Researcher: The target is a YdcF family protein from Halobacteria.

Target sequence: MVIVTLGCRTRTPLEVTHLRGRVDVSIETFRENDAPCLLFTGGVTHPAARQPECVLMKNYAVRSGTSPDRIILENRALDTIGNGYFSRLLVENLPRTTDRVTLVTSDYHLERATYIFEQCYGPDYDMLPIPYSGTPLETAGQETRSLRQAKSFFDGITPGDIESIGERLIENHDYYDHGRTVSLPIEGA

Starting minibinder: MSDKYKPVIALYKQGDEEREVPALQDKDGEYYVEDDDGELFTLEAYLDSLGEVESYEIKEVEQ

Predicted structure:
């Protein structure tokens, strides 16, 4: 089992609460299942921050008592499709004894995140979505539109075909313009 | 504003200028800035909105 926890932007106190709440749920799940590792996914959201969301999650988890040796960082993702794609690239290099992926995010986001991760990981992985439940963020009102956009992005791609997903991500997604805008991973930092 | 915040001062560099803004620290180490309407934003979101901010430091407020 690998636990993949999605970051979010942290512009307001409620957004910080959601980031921390997602990490809290993932730590509880990690301990309850004696999971081998935690994967935090989320990149740099603006220039002034300079730290990826996954680093903010790691810092909080370590302050909460989690060993940094148990944490894997995915720092290239700039959105949920990126969370699915880049985390899949890391997970496939883990020991082959785990086909279970536990997906942690806020409850209002869980449907879209689960859909995206099922497309990125394909049928070889078993998705187990687990929510953080709190006061919904304002972005919750956009989930229906965003899910429709995600379905359009994956149209015509076989689930798990990471080569086709990566190619489309670079060509067609505003955030990843030809790969030149994607930073190198900040692993072991 | 509640008792769960500690007042601090954020020192930041915008272009060639050094500037300060009052900020609030929560119990887990996140920093916020209050706007004119009383709404809180994280310090990083506030500094991003200003543009051209390269770095910041936190200074404790004297009692």

Modeller: All structures and binding outcomes here are computed, and none is measured.

Researcher: What does the first trial, E44S+Y56W, do to the binder?

Modeller: The pair is predicted to be helpful and becomes the reference. The starting design has no reliable placement on the target. Now helix residue S44 brushes target H46 and A49, and strand residue W56 grazes target A48. Either mutation could be responsible.

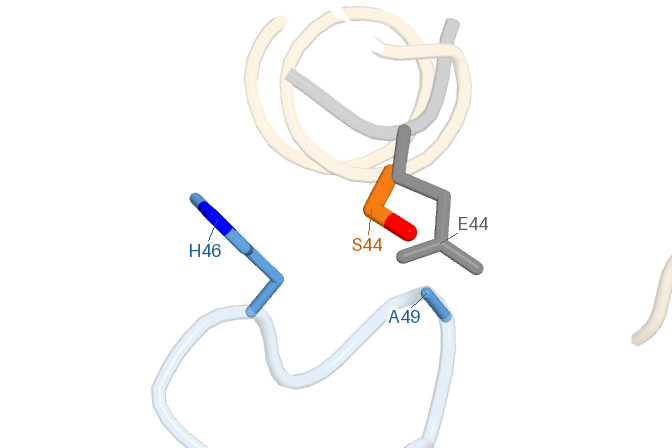
E44S beside target H46 and A49, with the old side chain gray, the new one orange and target residues blue. In every panel, a dashed line is a polar contact in that particular model; the text goes by what most predictions agree on, which may be fewer bonds.

Researcher: And V53I, in a binder loop?

Modeller: It is predicted to be very harmful. V53 has no stable contact with the target, yet with isoleucine the binder cannot be placed reliably. The contacts don't explain why.

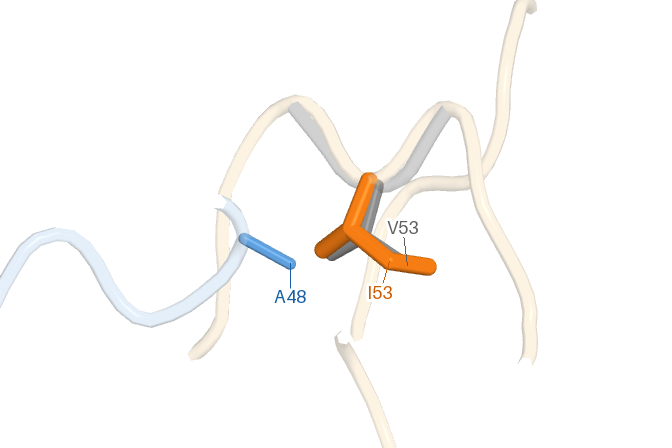
V53I overlaid on the reference pose, near target A48.

Researcher: What about A45F, in the helix?

Modeller: The prediction is again strongly harmful. A45 rests against target R11, and phenylalanine leaves the binding mode uncertain. The larger ring may be hard to accommodate in this version of the binder.

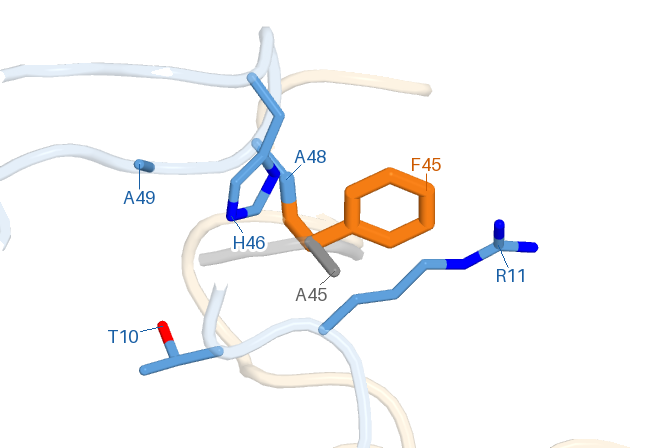
A45F near target R11 and H46.

Researcher: How does Y32L+A45Q+D48H+V53T fare?

Modeller: Together they are predicted to be very harmful. In the reference, strand residue Y32 covers target P13 and V16, A45 meets target R11, and helix residue D48 meets target H46. The variant has no dependable placement, and no single mutation can be blamed.

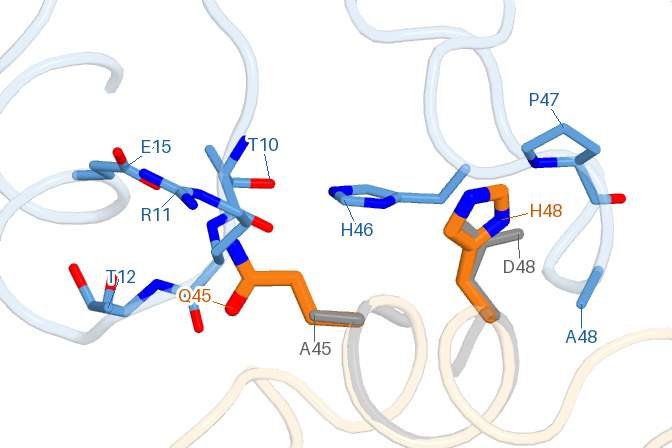
D48H and A45Q overlaid on the reference pose, near target R11 and H46.

Researcher: And E30N+Y32F+L40T+F41V, in the strands?

Modeller: This set is expected to be severely harmful, with no settled binding mode. Binder E30, Y32, L40 and F41 together cover target T12, P13 and V16. Shrinking several side chains may leave that largely nonpolar patch poorly covered.

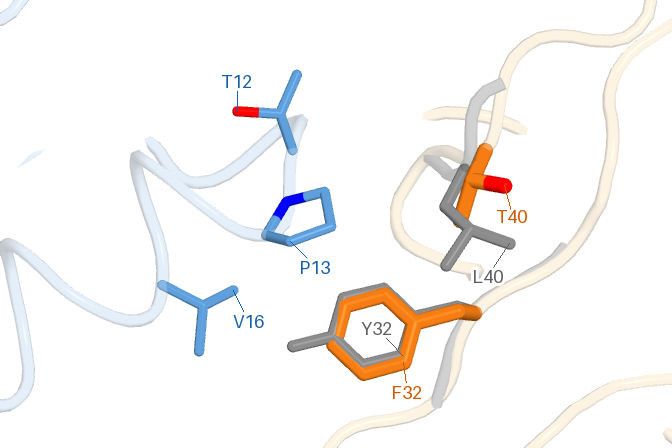
Y32F and L40T overlaid on the reference pose, near target T12, P13 and V16.

Researcher: What comes of D28Y+F41Y+A45F+E54Q?

Modeller: It is predicted to be very helpful and becomes the reference. Loop residue Y28 lies against target R20 and Y60, as D28 did, but gives up the salt bridge to R20 and a backbone hydrogen bond to target R63. An aromatic ring can suit such arginine and tyrosine neighbours. Y41 still meets target T12, F45 meets target R11, and position 54 stays free. Credit can't be divided here, but A45F, harmful alone, is tolerated in this company.

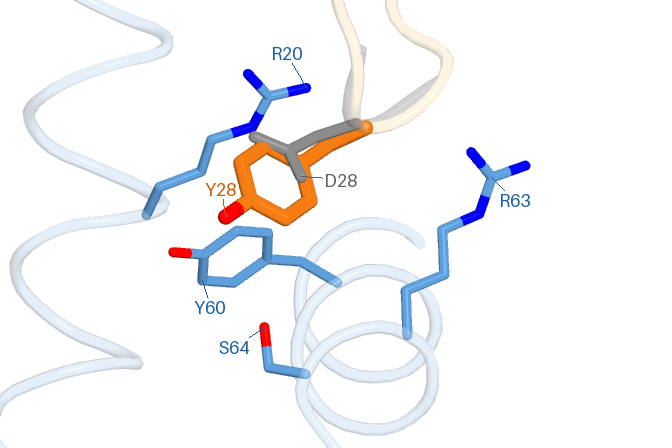
D28Y near target R20, Y60 and R63.

Researcher: What happens with F45D+L47Q?

Modeller: The predicted effect is very harmful, and the placement becomes unreliable. F45 leans on target R11, while helix residue L47 only skims target A48. Both mutations remove hydrophobic surface, and an acid near R11 apparently doesn't compensate.

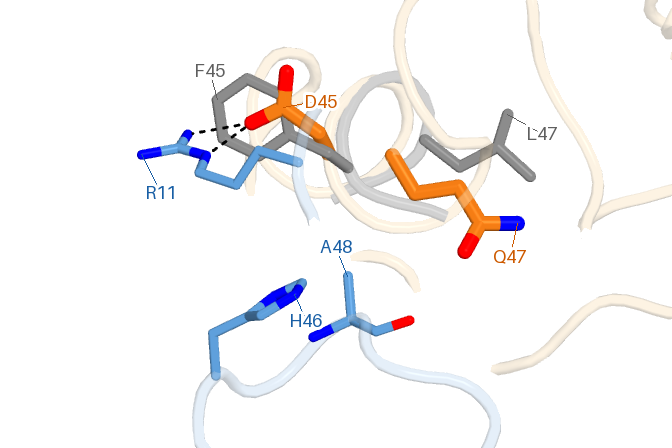
F45D and L47Q near target R11, H46 and A48.

Researcher: And G29N+Y41W+L47Y+E57K?

Modeller: These are predicted to be strongly harmful. W41 reaches target R11 as well as T12, and binder T42 gains a hydrogen bond to the R11 backbone. N29 loses glycine's faint touch on target R20, Y47 still skims target A48, and position 57 stays free. These contacts don't account for so large a drop.

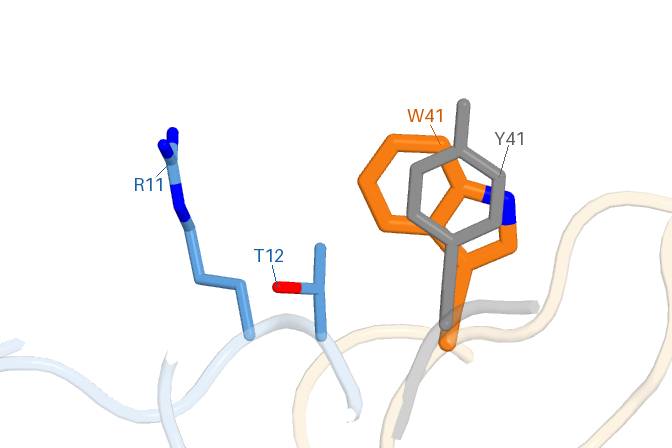
Y41W near target R11 and T12.

Researcher: How about Y28Q+L40F+Y41F+D48E?

Modeller: That combination is predicted to be very harmful, leaving no trustworthy pose. It disturbs binder contacts right across the site: Y28 with target R20 and Y60, L40 with P13, Y41 with T12, and D48 with H46 and the A48 backbone. Their separate costs are unclear.

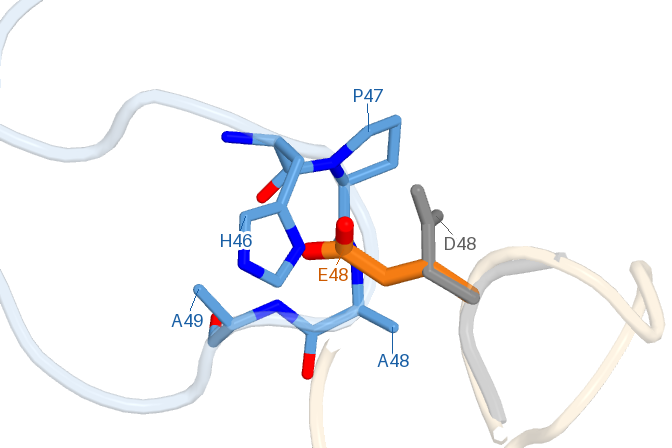
D48E overlaid on the reference pose, near target H46 and A48.

Researcher: What does D26N do alone?

Modeller: It is predicted to be severely harmful. Strand residue D26 forms a salt bridge with target R20, which neutral asparagine only grazes. Binder E30 pairs with R20 instead, and binder D48 gains target P47, without rescuing the design. Since the shape hardly changes, the charge at 26 probably matters.

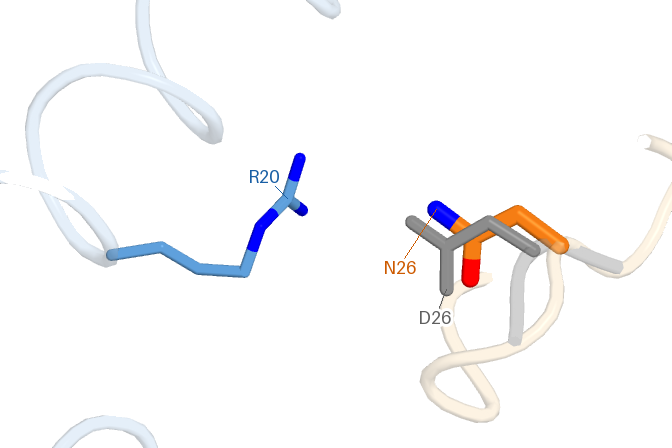
D26N beside target R20.

Researcher: And Y28L+F45M?

Modeller: The pair comes out as very harmful in the prediction, with no clear placement. Both rings go, Y28 from target R20 and Y60, and F45 from target R11. Hydrophobicity alone seems insufficient at one or both positions.

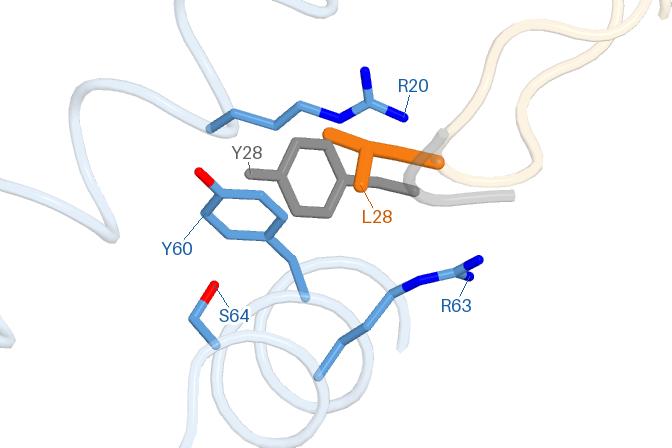
Y28L near target R20, Y60 and R63.

Researcher: What about F45S+W56Y?

Modeller: This is predicted to be harmless, roughly level with the reference, which stays. S45 still touches target R11 and adds a hydrogen bond to its backbone, perhaps offsetting the lost ring. W56 lies against target R50 with a backbone hydrogen bond, whereas Y56 rests on target A49. So position 45 need not be aromatic, at least alongside Y56.

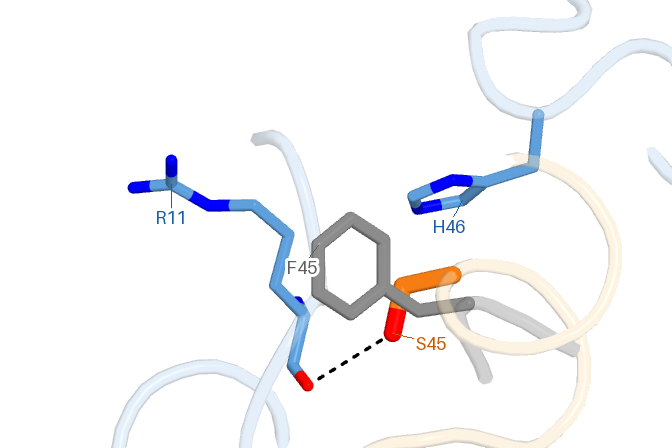
F45S near target R11 and H46.

Researcher: And Y28Q by itself?

Modeller: It is predicted to be very harmful. Q28 keeps contact with target R20 and Y60 and even adds a backbone hydrogen bond to target R63. I infer that tyrosine's broad, rigid face fits these neighbours better than a flexible amide.

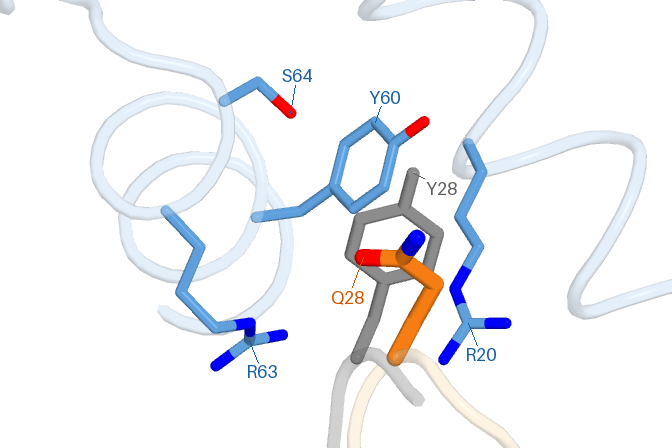
Y28Q near target R20, Y60 and R63.

Researcher: How does Y28D+S55N do?

Modeller: Strongly harmful is the prediction. D28 forms salt bridges with target R20 and R63, plus a backbone hydrogen bond to R63, while N55 loses serine's light touch on target R50. Exposed ion pairs compete with water and may not repay the lost ring, though S55N could contribute.

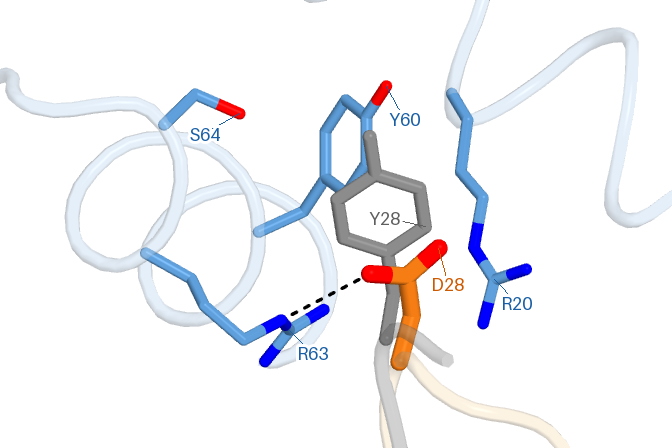
Y28D near target R20, Y60 and R63.

Researcher: What is the effect of Y41F+D48H?

Modeller: It is predicted to be harmful. F41 still meets target T12. Binder H48 rests on target P47 and A48, giving up aspartate's contact with target H46 and its hydrogen bond to the A48 backbone. That loss is a plausible cause, but so is the missing hydroxyl at 41.

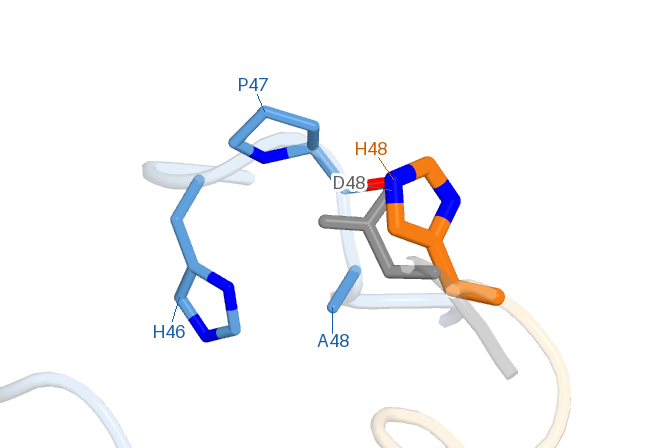
D48H near target H46, P47 and A48.

Researcher: And V53I on the present reference?

Modeller: Here it is predicted to be helpful, and it becomes the reference. Isoleucine's extra carbon reaches target A48, where valine made no lasting contact. Binder W56 also settles against target A49 and hydrogen bonds to its backbone. The same mutation was very harmful earlier, so its value seems to depend on the surrounding interface.

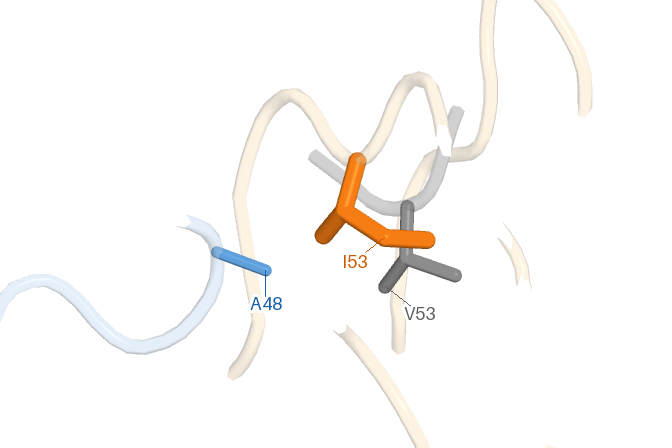
V53I beside target A48.

Researcher: What about Y28K+L47E?

Modeller: The pair is predicted to be very harmful, and the binding mode becomes uncertain. Y28 sits against target R20 and Y60, with a backbone hydrogen bond to target R63, so lysine may be repelled by those arginines. L47E also puts a charge where leucine skims target A48.

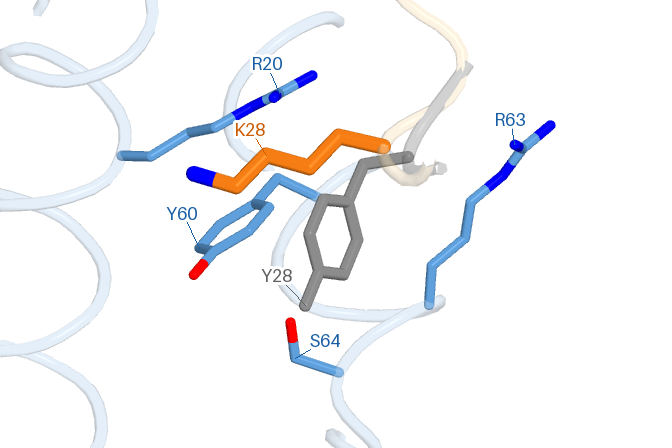
Y28K overlaid on the reference pose, near target R20, Y60 and R63.

Researcher: And D48E alone?

Modeller: It is predicted to be harmful. Binder E48 keeps target H46 and gains a salt bridge with target R50, but loses its contact and hydrogen bond with target A48. Binder S44 and F45 also leave H46. Aspartate's shorter reach seems to suit this loop better.

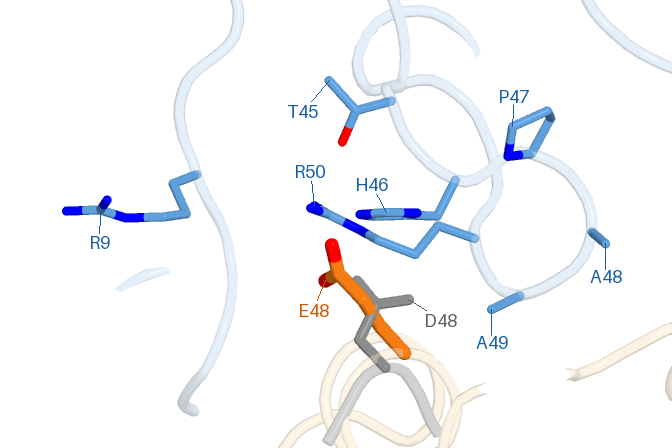
D48E near target H46, A48 and R50.

Researcher: Which design is best overall?

Modeller: The one carrying D28Y+F41Y+E44S+A45F+V53I+E54Q+Y56W. It is predicted to be far better than the start, with a confidently modelled interface.

Final minibinder: MSDKYKPVIALYKQGDEEREVPALQDKYGEYYVEDDDGELYTLSFYLDSLGEIQSWEIKEVEQ

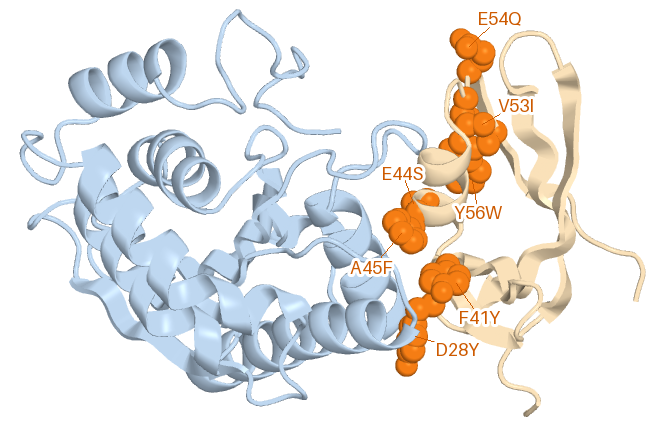
The final complex, with the target pale blue, the binder pale orange and side chains that differ from the start as orange spheres.

Researcher: What does this target want from a binder?

Modeller: Around target R20 and Y60, the predictions favor an acid at binder position 26 and tyrosine at 28. At the target's H46 to R50 loop, they favor aspartate at 48 and, once the surrounding interface is established, isoleucine at 53. Single mutations support these choices.

Other roles rest on modelled contacts and grouped mutations. Binder E30, Y32, L40 and Y41 cover target T12, P13 and V16, while T42 hydrogen bonds to the backbone of target T10 and R11. Binder S44, Q54 and W56 line the H46 to R50 loop. Against target R11, position 45 accepts phenylalanine, or serine when paired with Y56.

The predictions argue against neutralizing D26, removing the ring at 28, lengthening D48, or trading a close fit for extra salt bridges.